# Reshaping a minibinder against a DUF3850 protein

The target is a DUF3850 domain-containing protein from Alphaproteobacteria, possibly just one domain of it, and the binder is a helical miniprotein of 85 residues. Every structure and binding verdict here is a prediction from modeling, with nothing measured.

Target sequence: MPITASNTTHHLKCWPQFFNEIAAGRKKHDLRRADDRRFRVGDILVLEEYDPQKEVFTGRVLEVEVTYITSADLPCALSKDALHPSFCILSISPIAH

Starting design: SKELSEPLRELAALLQMVIEAAKNEGFTPDDKRIVLEPFKRVANKIMPEVGERIKEIIDAGEVTMDDLSEVKGILLEAAIEAENS

The predicted pose of the binder on its target:
């Protein structure tokens, strides 16, 4: 019996301070450019920690699941008006391994 | 007044998320300008003087990370002033 998964995996840079807050479960949202890619609920984000001062990926990686998407097209008068349509807000939940 | 301060605080919270994205994704000055334009427009509807301050920042030249932080401060300052009036 085939098991079909219809999620997409996205590899994204994440600065150490935000990476740490997501890993700790304190930061639950991530705003990203969405005009060059499409995010869907159930997609996996592979957050790759990137140190901007040393200009290197540190080797730390965190996988999170997209649980909700807020965009200019969703019903919220203020976020619709103030959020540029090329961007979206991803609600994220760490994936337990 | 809550009618003014709540939307200003919501704008500031959204702008903080924009600042984080600008860092993570390395926004260009043009990216920073385009993401601020809707903040200017919405702020102008709430309190025209706040919209004018944001416009001055956008019009002054290339938009920097410091400019994004300054706009967030302007929004929070205005929210506090609205609560006291």
């Amino acid at each position: 019996m085939p098991i079909t998964a219809s999620n997409t995996t996205h590899h994204l840079k994440c600065w150490p301070q935000f990476f740490n807050e997501i890993a700790a479960g304190r930061k639950k949202h991530d705003l990203r450019r969405a005009d060059d890619r499409r995010f869907r609920v159930g997609d996996i984000l592979v957050l790759e920690e990137y140190d901007p001062q040393k200009e290197v990926f540190t080797g730390r990686v965190l996988e999170v699941e997209v649980t909700y998407i807020t965009s200019a097209d969703l019903p919220c008068a203020l976020s619709k008006d103030a959020l540029h349509p090329s961007f979206c807000i991803l609600s994220i939940s760490p994936i337990a391994h | 007044s809550k009618e003014l301060s709540e939307p200003l605080r919501e704008l500031a919270a959204l702008l903080q998320m924009v600042i984080e994205a600008a860092k993570n994704e390395g926004f260009t000055p043009d990216d920073k300008r385009i993401v601020l334009e809707p903040f200017k427009r919405v702020a102008n509807k709430i309190m025209p003087e706040v919209g004018e301050r944001i416009k001055e920042i956008i019009d002054a030249g290339e938009v920097t990370m410091d400019d994004l932080s300054e706009v967030k401060g302007i929004l929070l300052e205005a929210a506090i002033e609205a609560e006291n009036s």

The binder's first helix lies against target W15, F18, L31 and I89, and its end reaches target R32 and R33. A loop sets binder F27 on target F87, and the second helix runs along target D81, A82 and H84. Each candidate mutates the best design so far and is compared with it.

## P38→L/F39→Y

Can the second helix take larger side chains? Binder P38 rests on target A82 and H84, while F39 grazes A82.

Result: The candidate ranks far lower, and the model cannot place it reliably. Leucine may crowd a close fit, or tyrosine's hydroxyl may lack a partner.

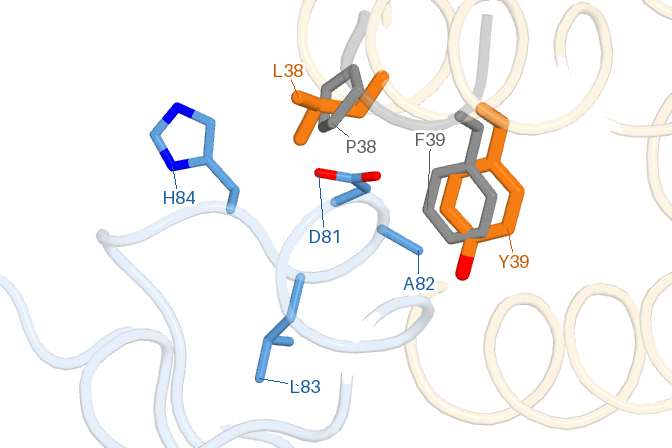
P38→L/F39→Y near target D81, A82, L83 and H84, with old side chains gray, new ones orange and target residues blue. Only one of the repeated predictions is pictured each time, with dashes for its possible hydrogen bonds; the description keeps to bonds found in a majority of the models.

## L14→W/P38→Q/R41→Q

What do a large ring and two amides bring? Binder L14 nestles against target A82, L83 and I89, P38 meets A82 and H84, and R41 hydrogen-bonds to the backbone of D81.

Result: These mutations are expected to hurt badly, and no dependable binding mode emerges. Tryptophan could overfill the hydrophobic patch, though either glutamine could also be responsible.

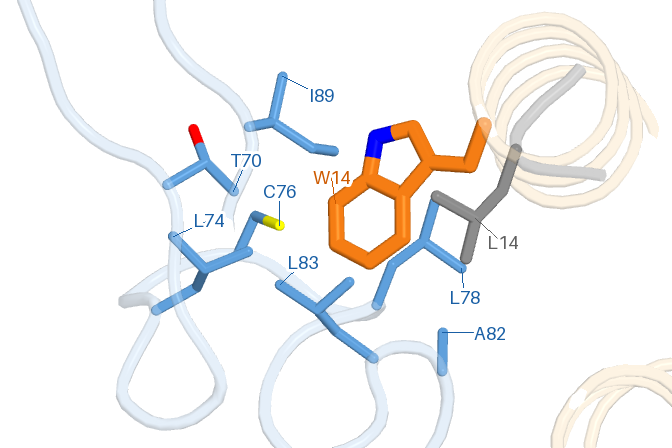
L14→W beside target L78, A82, L83 and I89.

## M17→L/V35→A

How do more compact hydrophobic residues fare? Binder M17 lies on target L31 and I89, and V35 on target F87.

Result: The pair ranks higher and is carried forward. Both positions keep their partners. Binder E25 trades its salt bridge with target R32 for one with R38 and adds a backbone hydrogen bond to R33, which binder F27 now touches too. The smaller residues may let the loop settle closer, but neither can be credited alone.

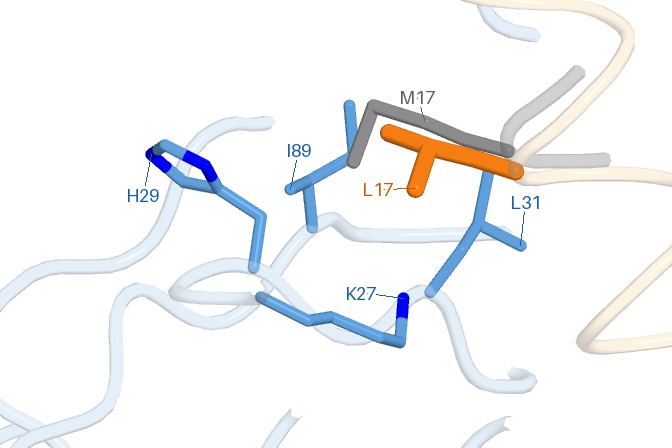
M17→L among target K27, H29, L31 and I89.

## I34→L

Does the position of a branch matter? Binder I34 leans on target H84.

Result: The ranking is about level, so isoleucine stays. Leucine meets H84 as well, although binder I46 loses touch with target L78. The two similar side chains seem interchangeable here.

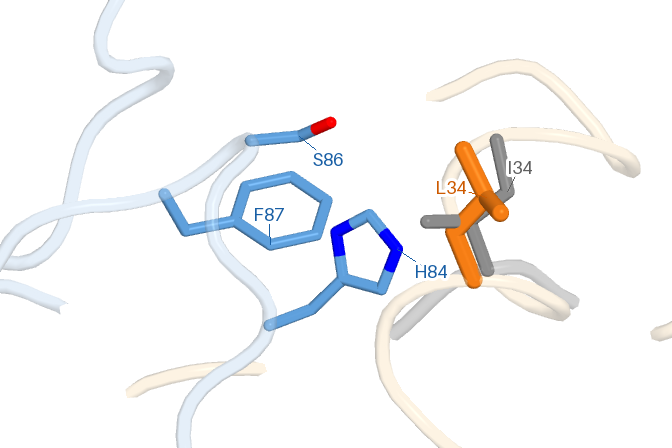
I34→L next to target H84, S86 and F87.

## E25→K/F27→N

What follows from a reversed charge and a polar loop residue? Binder E25 touches target R32 and R33, hydrogen-bonds with the R33 backbone and forms a salt bridge with R38. F27 sits against target R33 and F87.

Result: By the score this is far inferior, with no trustworthy placement. The arginines would probably repel lysine, and asparagine offers little of phenylalanine's nonpolar surface.

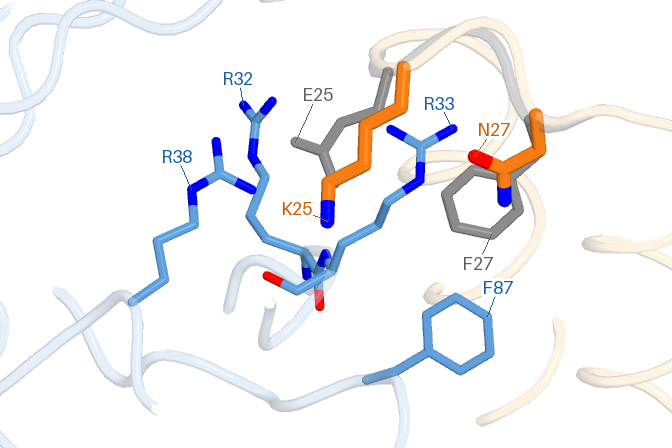
E25→K/F27→N laid onto the earlier design's pose, near target R32, R33, R38 and F87.

## L17→Y/K23→E/V42→A

How does a change across both helices play out? Binder L17 contacts target L31 and I89. K23 lies along target W15 and F18, with a backbone hydrogen bond to W15, and V42 meets L78, D81 and A82.

Result: It ranks much lower, and its position on the target is uncertain. Tyrosine may be too bulky, while the shorter glutamate and alanine may give up packing.

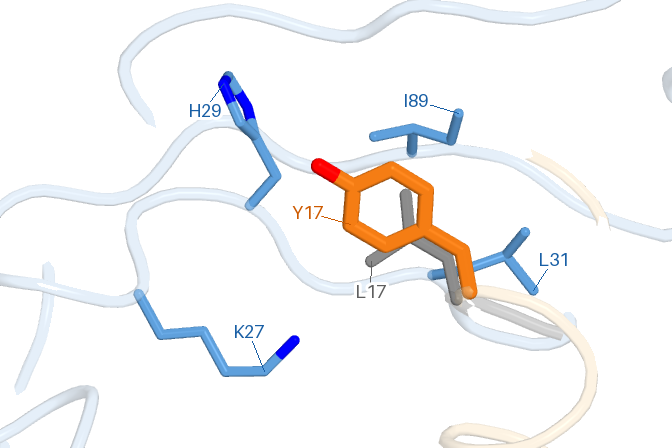
L17→Y facing target K27, H29, L31 and I89.

## A21→T/N24→G/I34→A

What if one side chain grows while two shrink? Binder A21 touches target L31, N24 meets F18 and hydrogen-bonds to the W15 backbone, and I34 rests on H84.

Result: A large loss in binding is expected, and the model finds no convincing complex. Glycine removes the hydrogen-bonding amide, alanine offers less surface, and threonine may be cramped. Any of these could contribute.

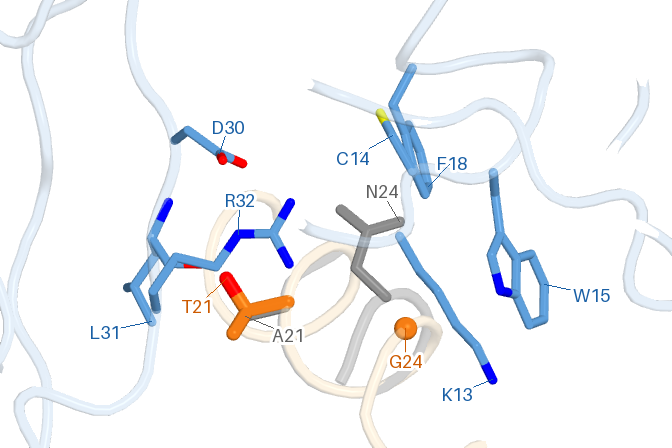
A21→T/N24→G laid onto the earlier design's pose, near target C14, W15, F18, L31 and R32.

## E20→V

Can a nonpolar residue stand in for an acid? Binder E20 lies against target F18 and forms a salt bridge with target K27.

Result: This single mutation ranks far lower and leaves the docking unresolved. Valine cannot pair with lysine and is less comfortable in a helix, so glutamate's charge, reach and helix preference may all matter.

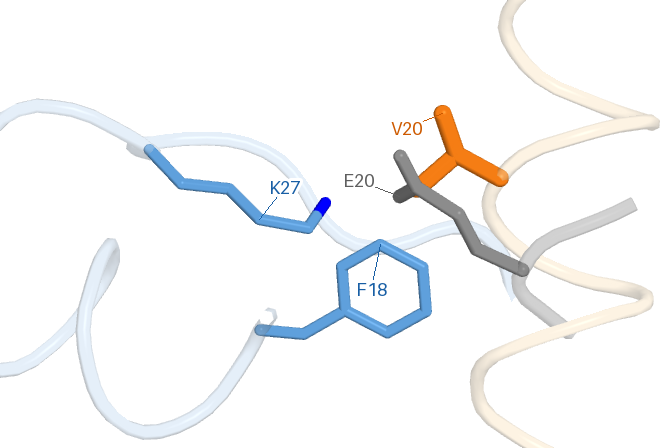
E20→V beside target F18 and K27.

## F39→I

Does position 39 need a ring? In the best design so far, binder F39 touches target A82.

Result: Isoleucine is superior by the score and is kept. It only brushes A82. Binder I34 gains contact with target F87, while binder L14 and I46 lose target L83 and L78, respectively. The second helix may have shifted, but these contacts do not clearly explain the gain.

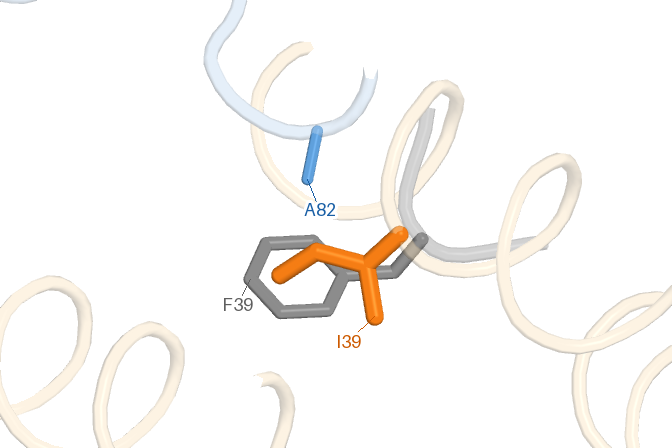
F39→I near target A82.

## L17→N/K23→I

What happens when polar and nonpolar character trade places? Binder L17 now touches target H29, L31 and I89. K23 covers target W15 and F18 and makes its backbone hydrogen bond to W15.

Result: The candidate is far inferior by the score. N17 retains only L31, and I23 still meets both rings but lacks the hydrogen bond. Poorer hydrophobic coverage and the missing bond are both plausible causes.

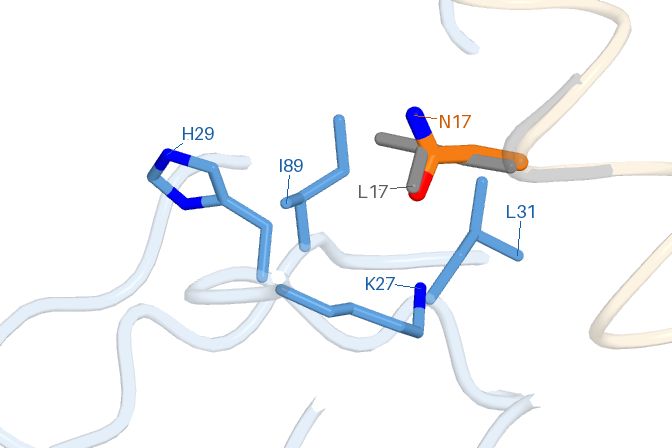
L17→N among target K27, H29, L31 and I89.

## F27→P

How does the loop respond to a rigid residue? Binder F27 sits against target R33 and F87.

Result: Proline is expected to hurt greatly. It makes no lasting target contact, and binder E25 loses its packing against target R32 and a hydrogen bond to the R33 backbone. The backbone bond to target W15 passes from binder K23 to N24, and binder L14 regains target L83. Losing the ring, constraining the backbone, or both probably unsettles the loop.

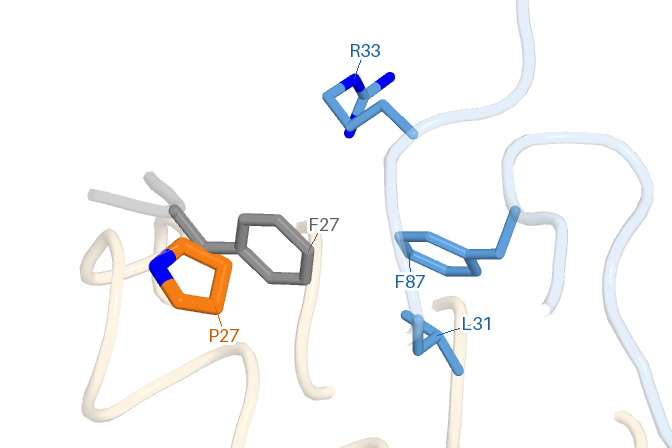
F27→P with target L31, R33 and F87.

## I34→L/E52→A

What does leucine do alongside a mutation in the third helix? Binder I34 now touches target H84 and F87, whereas E52 has no regular target partner.

Result: The ranking hardly moves, and neither mutation is kept. L34 holds the same partners, A52 stays out of the interface, and binder L17 loses target H29. Largely preserved packing fits the unchanged outcome.

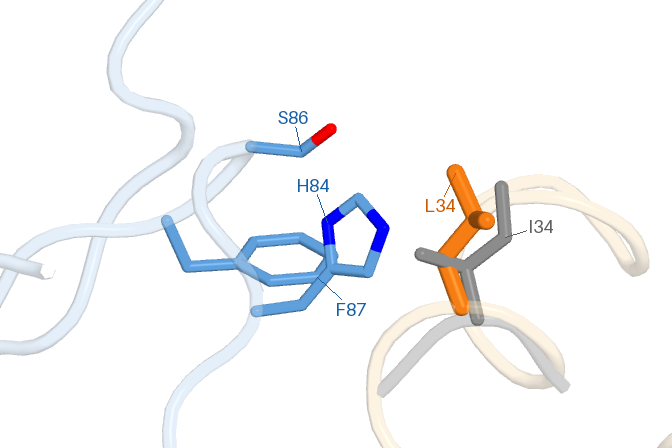
I34→L beside target H84, S86 and F87.

## E25→Y/I34→Y/V42→M

Is there room for more bulk? Binder E25 engages target R32, R33 and R38, I34 meets H84 and F87, and V42 meets D81 and A82.

Result: The trio ranks far lower, without a credible docked arrangement. Y25 gives up the charge that complements the arginines, and the larger residues may also hold the second helix away.

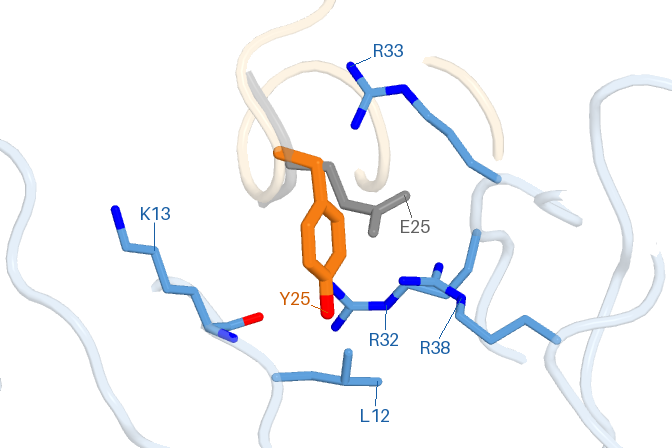
E25→Y laid onto the earlier design's pose, near target K13, R32, R33 and R38.

## I34→L

How does leucine alone fare with I39 in place? Binder I34 lies against target H84 and F87.

Result: It is essentially tied by the score, and isoleucine remains. Both contacts survive, again suggesting that either branched shape suits this surface.

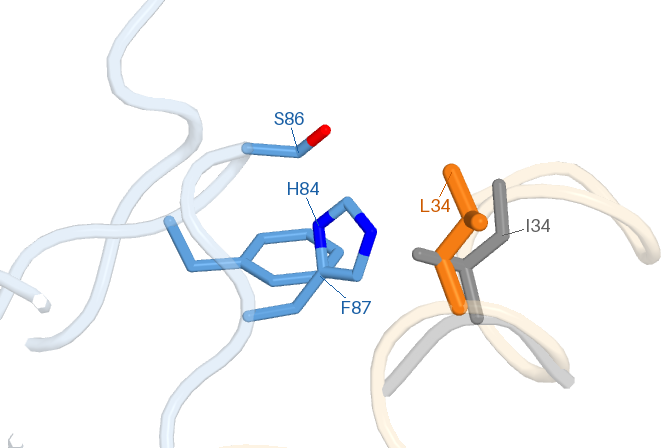
I34→L against target H84, S86 and F87.

## E20→D/N24→F/E25→L

Can the first helix use a shorter acid and two nonpolar residues? Binder E20 touches target F18 and pairs with K27, N24 hydrogen-bonds to the W15 backbone, and E25 engages R32, R33 and R38.

Result: The set is expected to hurt severely, and no reliable fit appears. Phenylalanine and leucine cannot make those side-chain polar interactions, and aspartate may fall short of K27.

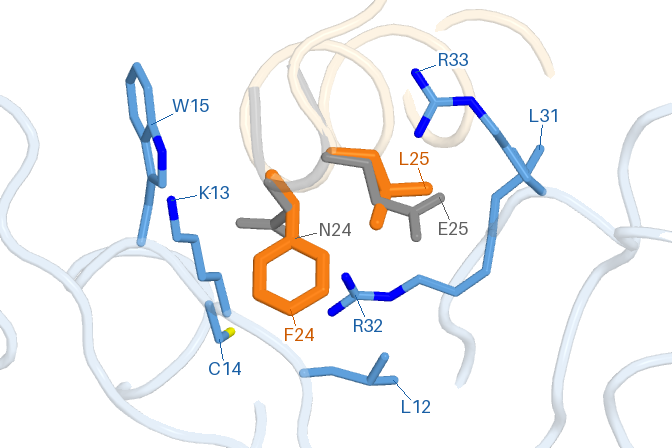
N24→F/E25→L laid onto the earlier design's pose, near target C14, W15, R32 and R33.

## A21→G/I34→L/I80→E

What comes of pairing leucine with a glycine and a distant acid? Binder A21 touches target L31, and I34 touches H84 and F87. I80, in the fourth helix, makes no sustained target contact.

Result: This candidate ranks higher, and all three mutations are kept. G21 only skims L31, L34 keeps both partners, and E80 stays clear of the target. Binder N24 gains target C14 and R32, and F27 gains L31. Leucine alone was neutral, so the benefit probably involves G21, E80 or the combination. Removing alanine's methyl group may let its neighbors approach more closely.

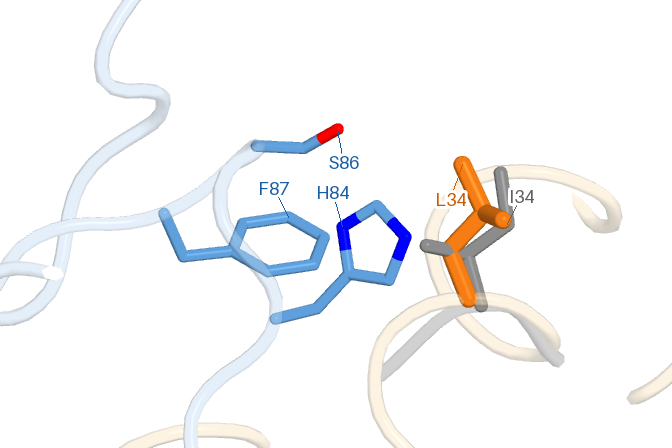
I34→L alongside target H84, S86 and F87.

## The best design

The overall best carries M17→L/A21→G/I34→L/V35→A/F39→I/I80→E. It ranks far higher than the start, and its interface is predicted with confidence.

Final design: SKELSEPLRELAALLQLVIEGAKNEGFTPDDKRLALEPIKRVANKIMPEVGERIKEIIDAGEVTMDDLSEVKGILLEAAEEAENS

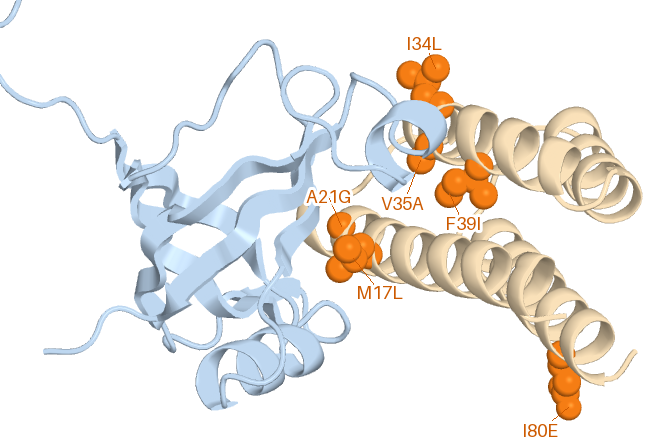
The whole final complex, with the target pale blue, the binder pale orange and side chains that differ from the start as orange spheres.

## What this target wants

The predictions favor compact hydrophobic residues along the helices: binder L14 on target A82, L17 on H29, L31 and I89, leucine or isoleucine at 34 on H84 and F87, and P38 and V42 around A82. Isoleucine is preferred to phenylalanine at 39. Small residues at 21 and 35 appear in improved designs, though neither was tested alone.

They also favor matched polar groups. Binder E20 pairs with target K27, E25 with R32 and R38, and D31 with R33. Binder K23 and N24 hydrogen-bond to target W15, while E25 and G26 do so with R33. In the loop, the ring of binder F27 spans target L31, R33 and F87.

The clearest things to avoid are valine at 20 and proline at 27, each predicted to be very costly alone. Mutation combinations add more tentative warnings against removing the acid at 25 or the amide at 24, making 17 polar, and placing large aromatics at 14, 17 or 34.